# Minibinder mutations against an Amycolatopsis AMP-binding protein

The target is an AMP-binding protein from Amycolatopsis sp. FDAARGOS 1241, possibly a single domain of it.

Target sequence: MTTLNTVPELFESIVARCGATPAVVDARSTLEYGDLNTTVNRLARRLIAEGVGPDSIVAVAVPKSNDLIVTMLAVLKAGGAYLPLDPAYPAERLSFMLSETRPALLVRTSTVDIFQMSLARVWRAAQPAG

Starting binder: MPEFDFRDEEDREEFEEIAREAGVDPRSPSGPDALLVLFLKVAAKFPEKGKPVRLYFDDGDVYIYNDDYSKVKLR

Here is the predicted structure of the unmutated complex.
Amino acid sequence: MTTLNTVPELFESIVARCGATPAVVDARSTLEYGDLNTTVNRLARRLIAEGVGPDSIVAVAVPKSNDLIVTMLAVLKAGGAYLPLDPAYPAERLSFMLSETRPALLVRTSTVDIFQMSLARVWRAAQPAG
Amino acid sequence: MPEFDFRDEEDREEFEEIAREAGVDPRSPSGPDALLVLFLKVAAKFPEKGKPVRLYFDDGDVYIYNDDYSKVKLR
């Protein structure tokens, strides 16, 4: 009998065994598996409130960090699909990629920096106004 | 360059098999999707002896690391 686990299901099984041990570490924080799951669930609820669901593509332009892991797991828990974008790409390249894929949201951090799709807002933050 | 420091040859072999299944070349890792899948699959298999793994981000480098000082640098 083969059990197929989604990524969120696999993650939650690990949390159940190892909740009080470190899971992700970056320069700003250490999150234990339990704390990671709590943070992920909070962001997932926020994404659902923003309209993320099974047909949603969420662009994720978050540096390699605890926030990247939180964001990717949260998008999957919300039922969406993430599109990873390199935040180091030039703003023009990111703008082109967003215009081609037209994701429902862009996430630049796991905190309150969730942007509804507005290429002008994202790219003005990445380059000086002319 | 040694990007792996496993103390147990069986753990090294298992990690490499998990990496291949996730589509990650351990000597030339790719993309954040592969990173997430690799991390979780390793974390599911390695804590048998109470040594769960963690991701460690250091100045653009990424490591999978456990308390037995086995670590793997990912890019």

All structures and binding effects described here are computed predictions, not laboratory measurements.

## F39Q+K41I

This mutant ranks far worse than the starting design, which remains the current lead. In binder helix 2, Phe39 originally rests against target Tyr33, while Lys41 only grazes target Leu10. The mutant cannot be placed reliably. Losing the aromatic contact is a plausible cause, but the mutations are not separated.

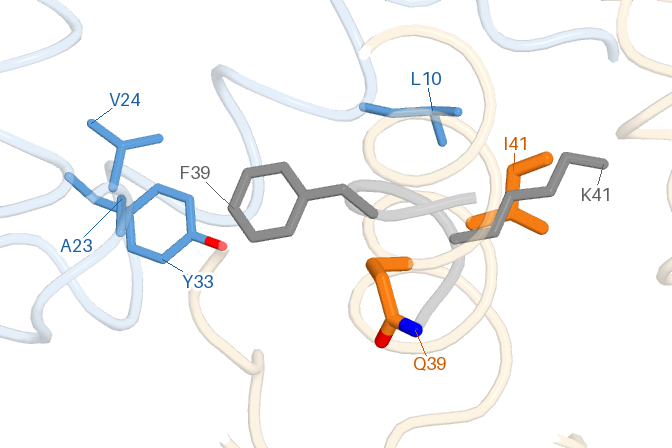
F39Q+K41I beside target Leu10, Ala23, Val24 and Tyr33, with old side chains gray, new ones orange and target residues blue. Throughout, dashed lines are the polar contacts of just the one model drawn; the text counts only contacts that most of the models share.

## D33H

Predicted affinity rises with D33H, and the mutant becomes the current lead. Like the aspartate before it, His33 in binder helix 2 lies against target Tyr82 and hydrogen-bonds to it. The unchanged contacts do not explain the gain, though a largely neutral ring may suit the tyrosine better than a carboxylate.

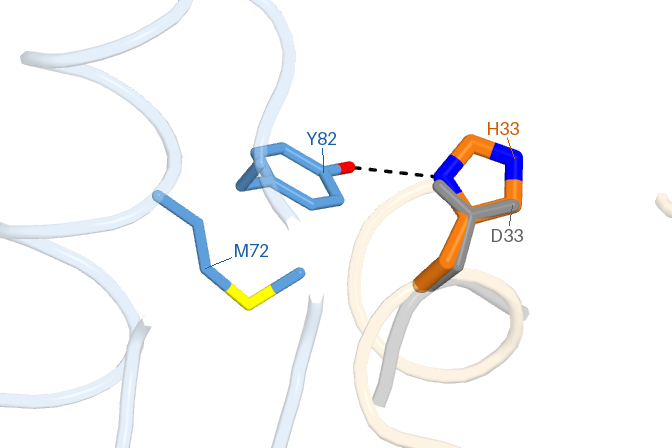
D33H with target Met72 and Tyr82.

## E48R+F57Q

The pair brings a large predicted loss. In the lead, Phe57 of strand 1 pairs its backbone with target Val25 and contacts target Asp26, Lys64, Ser65 and Ile69, whereas Glu48 of helix 2 just brushes target Arg17. No dependable binding mode emerges for the mutant, more likely because of the lost ring than the peripheral charge reversal.

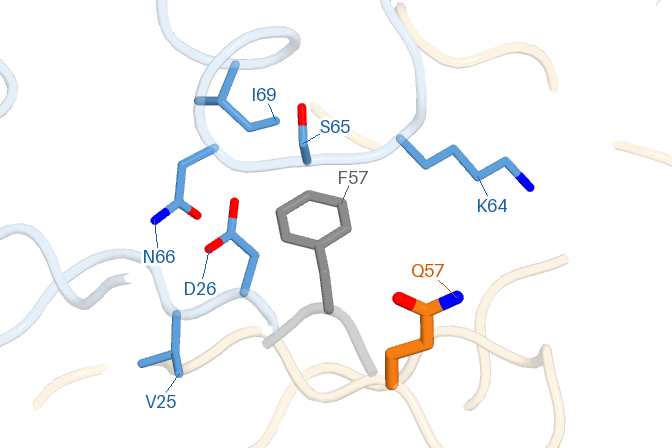
F57Q among target Val25, Asp26, Lys64, Ser65 and Ile69.

## R54A

R54A scores level with the current lead and is not kept. Arg54 in binder strand 1 touches target Pro22 and Ala23, and alanine retains the Ala23 contact. The long, charged side chain appears dispensable.

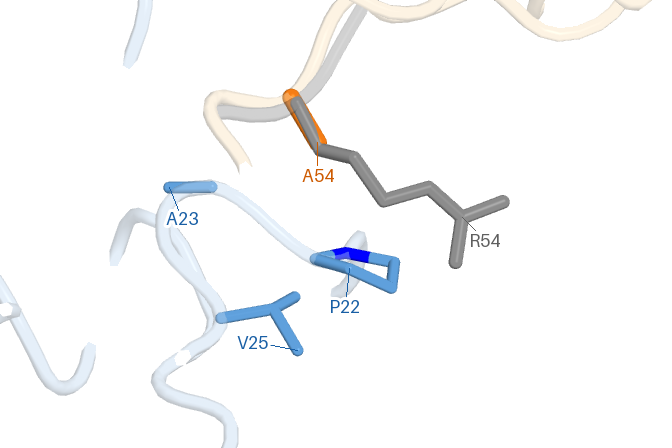
R54A next to target Pro22, Ala23 and Val25.

## L36R

Predicted affinity falls sharply with L36R. Leu36 of binder helix 2 normally nestles among target Ile69, Met72 and Leu73, and with arginine the complex becomes uncertain. Burying a charge in this nonpolar patch is probably too costly.

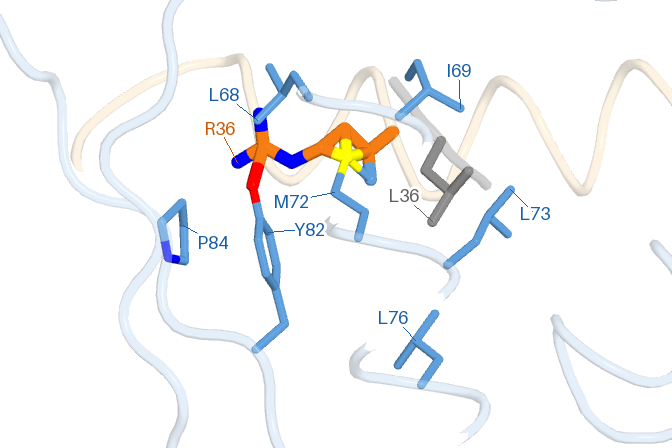
Binder L36R facing target Ile69, Met72, Leu73 and their neighbours.

## P32D+F57Y

This mutant scores far below the current lead. In binder helix 2, Asp32 keeps proline's contacts with target Leu68 and Met72, loses target Pro84 and forms a salt bridge to target Lys64, which no longer touches binder Val62. Binder Tyr57 keeps the contacts of phenylalanine. Either a charge beside nonpolar residues or a confined hydroxyl could outweigh the new salt bridge.

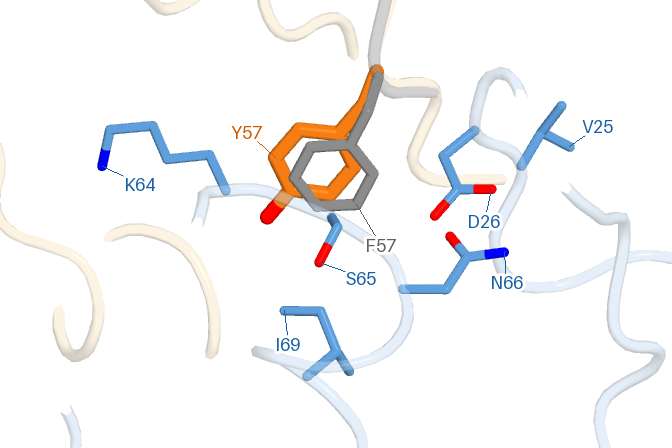
F57Y with target Val25, Asp26, Lys64, Ser65 and Ile69.

## F39A+V53A

The predicted effect is strongly negative. Binder Phe39 meets target Ala23, Val24 and Tyr33 in the current lead, but Ala39 makes no lasting contact. Binder loop residue 53 keeps its backbone hydrogen bond to target Tyr33, while binder Pro47 loses target Cys18. Reduced hydrophobic packing is a likely cause, and either truncation may contribute.

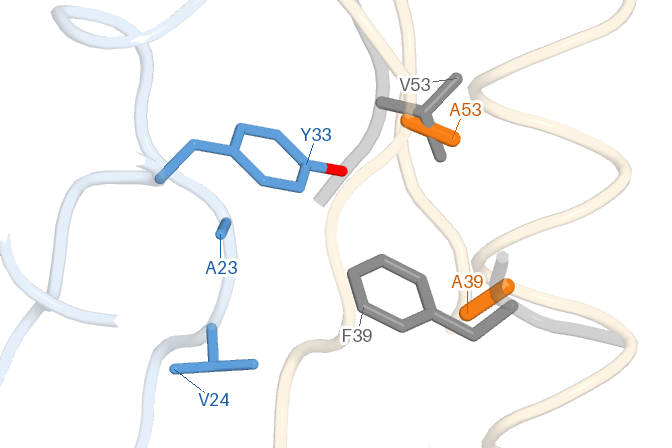
F39A+V53A near target Ala23, Val24 and Tyr33.

## A43R

A43R ranks much worse. Ala43 in binder helix 2 sits against target Ile14, and arginine also reaches target Cys18 and Tyr33. However, binder Ala44 loses its backbone hydrogen bond to target Arg17, binder Pro47 leaves Cys18, and target Val24 trades binder Phe39 for Leu55. The bulky residue seems to disturb how the helix sits.

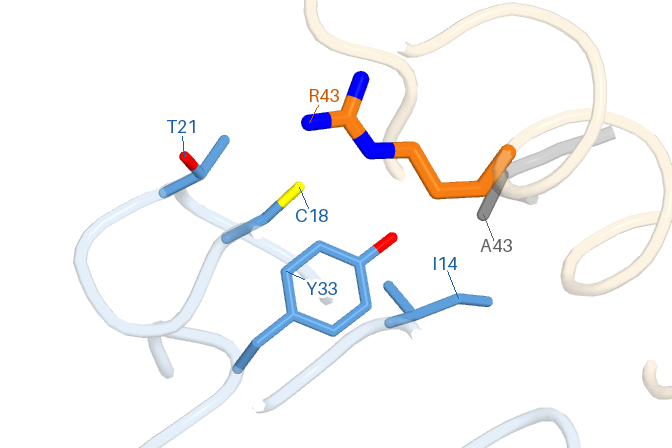
A43R with target Ile14, Cys18, Thr21 and Tyr33.

## L55S

A large predicted loss follows from L55S. Leu55 in binder strand 1 makes backbone hydrogen bonds with target Ala23 and Val25 and touches target Ile69. Serine offers the same backbone groups, yet the mutant finds no convincing placement, suggesting that strand pairing needs hydrophobic support.

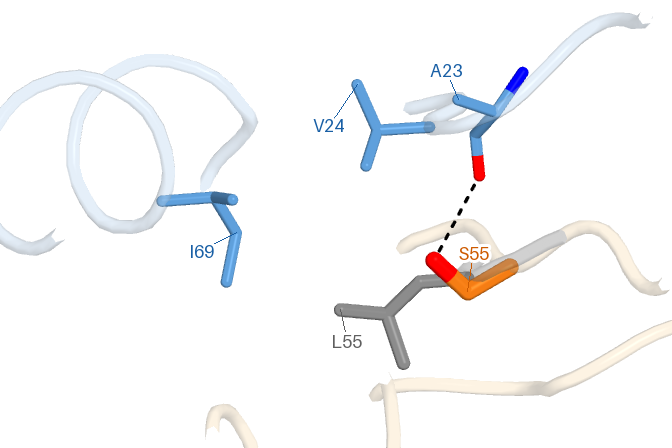
L55S beside target Ala23, Val24 and Ile69.

## P32L

Predicted affinity is essentially unchanged by P32L, so proline stays. Leucine covers the same target residues, Leu68, Met72 and Pro84, although binder Leu36 loses target Ile69 and binder Phe39 loses target Val24. The site appears to tolerate another nonpolar residue without rewarding it.

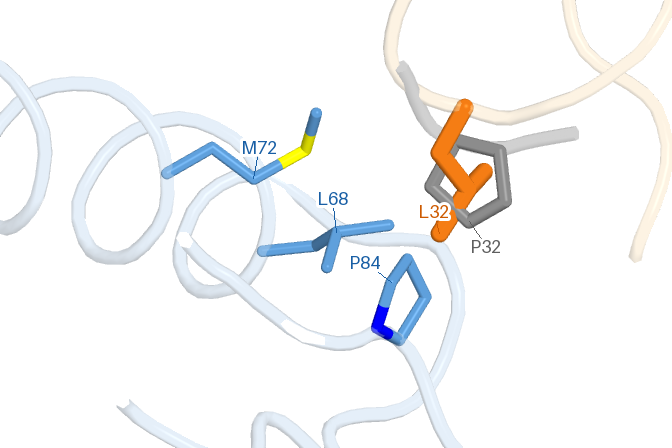
P32L against target Leu68, Met72 and Pro84.

## L55W+F57L

Together these mutations score far below the current lead. Both original binder residues pair with the target strand and touch target Ile69, whereas the mutant's position is unresolved. Hydrophobicity alone seems insufficient: tryptophan may crowd one site, or leucine may underfill the other.

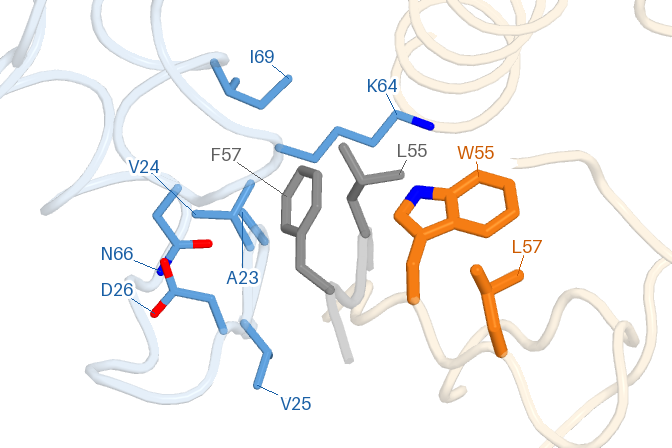
L55W+F57L overlaid on the lead's pose, with target Ala23, Val25, Lys64 and Ile69.

## E48Q+R54I

The predicted effect is neutral, and neither mutation is kept. Binder Gln48, like glutamate, only skims target Arg17. Binder Ile54 retains target Pro22 and exchanges target Ala23 for Val25. Neither original charge looks important.

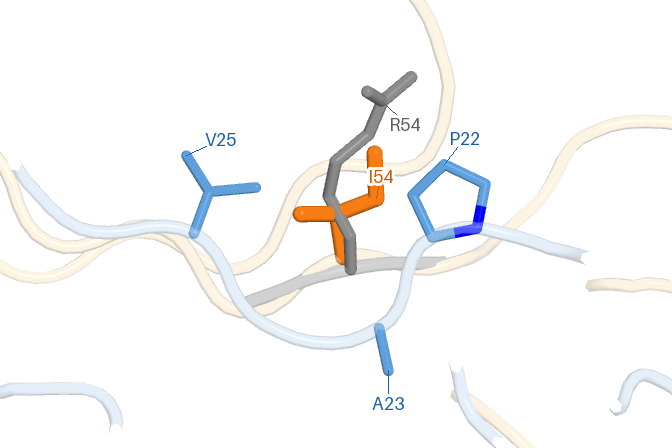
R54I alongside target Pro22, Ala23 and Val25.

## L55K

With L55K, predicted affinity drops steeply. The lead's Leu55 joins the target strand and leans on target Ile69, but lysine yields no trustworthy complex. As with serine, a polar side chain appears unsuited to this nonpolar site, even when it is long.

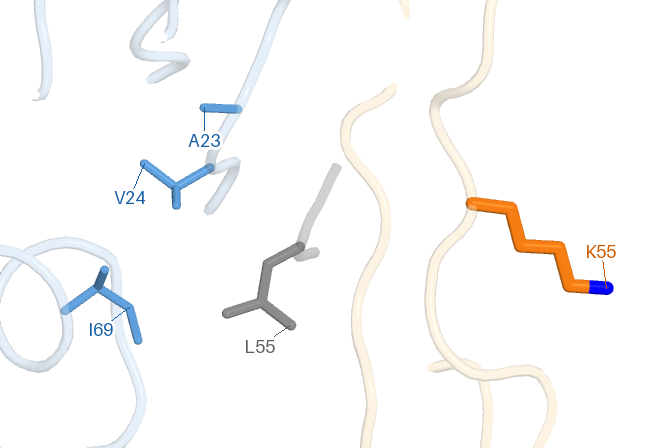
L55K overlaid on the lead's pose, with target Ala23, Val24 and Ile69.

## P52L

P52L ranks alongside the current lead and is not adopted. Proline and leucine both touch target Thr21 from this binder loop, so proline's rigid ring does not seem essential.

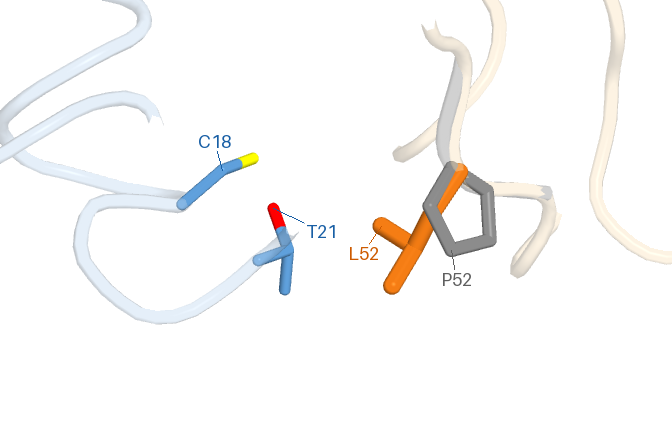
P52L near target Cys18 and Thr21.

## A43E

The result for A43E is a large predicted loss. Glutamate keeps target Ile14, reaches target Tyr33, and adds a salt bridge and a backbone hydrogen bond with target Arg17. Meanwhile, binder Ala44 loses Ile14, binder Val53 loses its hydrogen bond to Tyr33, and target Val24 again shifts from binder Phe39 to Leu55. Both charge signs fare poorly here, suggesting a need for a small, uncharged residue.

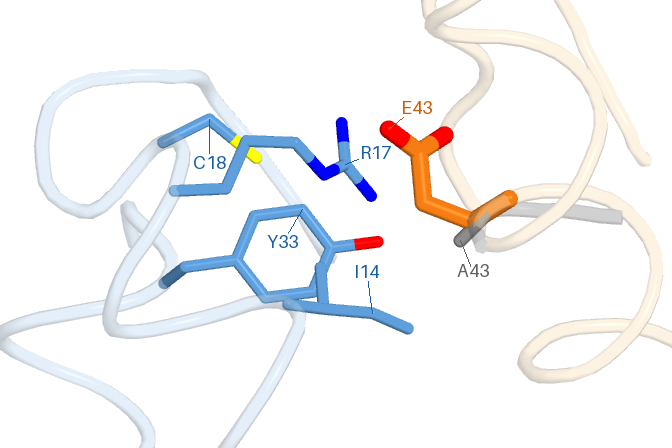
A43E with target Ile14, Arg17, Cys18 and Tyr33.

## P47A+R54A

This mutant ranks better and becomes the current lead, retaining D33H. In binder helix 2, Ala47 contacts target Arg17 where proline met target Cys18, and binder Ala54 still touches target Pro22 and Ala23. Binder Pro52 picks up Cys18, binder Ala44 gains target Leu10 but loses its hydrogen bond to Arg17, and binder Phe39 loses target Val24.

R54A alone is neutral, so the predicted gain points to P47A or to the combination. Proline lacks a backbone NH and restricts helix geometry, and replacing it may let the helix settle more comfortably.

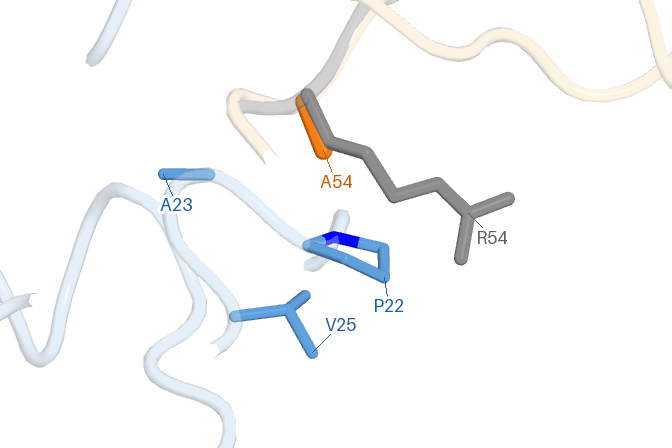
R54A, from P47A+R54A, with target Pro22, Ala23 and Val25.

## F39W

F39W scores about the same as the new lead and is not kept. Binder Phe39 now touches only target Tyr33, while tryptophan also reaches target Ala23, Val24 and Ile69, and binder Leu36 gains target Tyr82. The larger ring fits, but the added contacts bring no predicted gain.

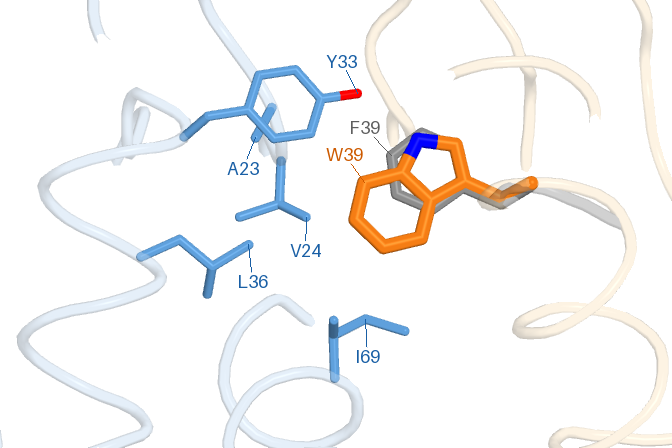
F39W among the target's Ala23, Val24, Tyr33, Leu36 and Ile69.

## F39W+V62I

Predicted affinity holds steady for this pair, leaving the lead unchanged. The extra contacts seen with F39W recur, and binder Trp39 also hydrogen-bonds to target Tyr33. In binder strand 2, Ile62 meets target Lys64 as valine does. The new hydrogen bond may merely replace one with water.

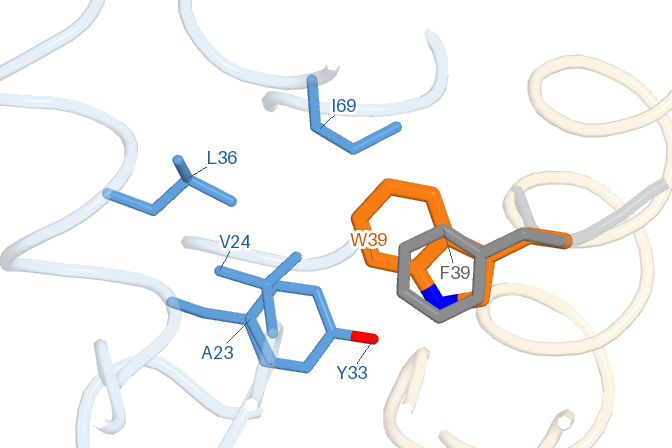
F39W, from F39W+V62I, with the target's Ala23, Val24, Tyr33, Leu36 and Ile69.

## V62I

On its own, V62I has a negligible predicted effect and is not carried forward. Either branched side chain lies against target Lys64, and the extra carbon finds no new partner.

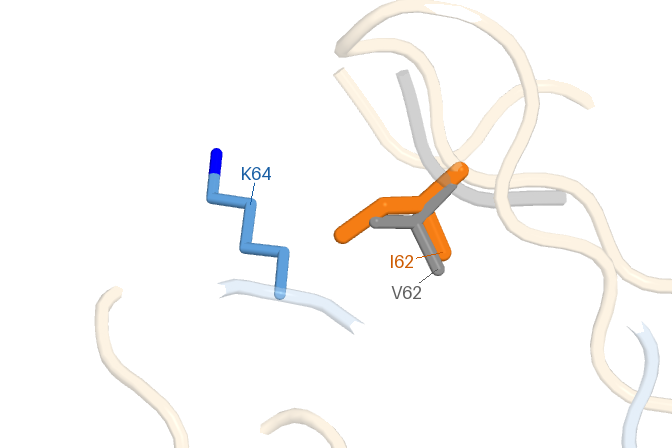
V62I beside target Lys64.

## Final design

The best design is D33H+P47A+R54A. It ranks far better than the start, and its interface is predicted with confidence.

Final binder: MPEFDFRDEEDREEFEEIAREAGVDPRSPSGPHALLVLFLKVAAKFAEKGKPVALYFDDGDVYIYNDDYSKVKLR

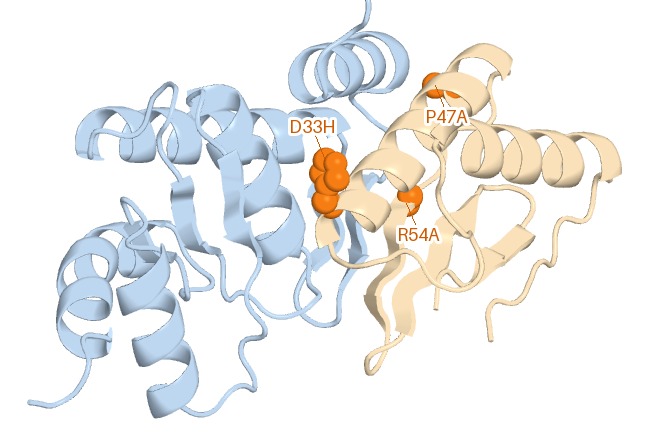
The final complex, with the target pale blue, the binder pale orange and side chains that differ from the start as orange spheres.

## What the predictions favor

The modelled interface rests on binder helix 2 and strand 1. Along the helix, the predictions favor Leu36 against target Ile69, Met72 and Leu73, an aromatic residue at 39 beside target Tyr33, and a small Ala43 against target Ile14. Binder Leu40 covers target Leu10, Phe11 and Ile14, though no mutant tests it. Histidine is preferred to aspartate at binder position 33, next to target Tyr82, and binder Ala47 is favored in combination with Ala54.

On the strand, the predictions favor backbone pairing with target Ala23 and Val25, supported by binder Leu55 and Phe57 around target Ile69. Binder positions 32, 52, 54 and 62 accept the nonpolar alternatives tried. The changes to avoid are charged residues at binder positions 36 and 43, polar ones at 55, and probably replacing Phe57 or removing the ring at 39, both tested only in double mutants. New salt bridges do not appear to make up for disturbing this close, mostly nonpolar fit.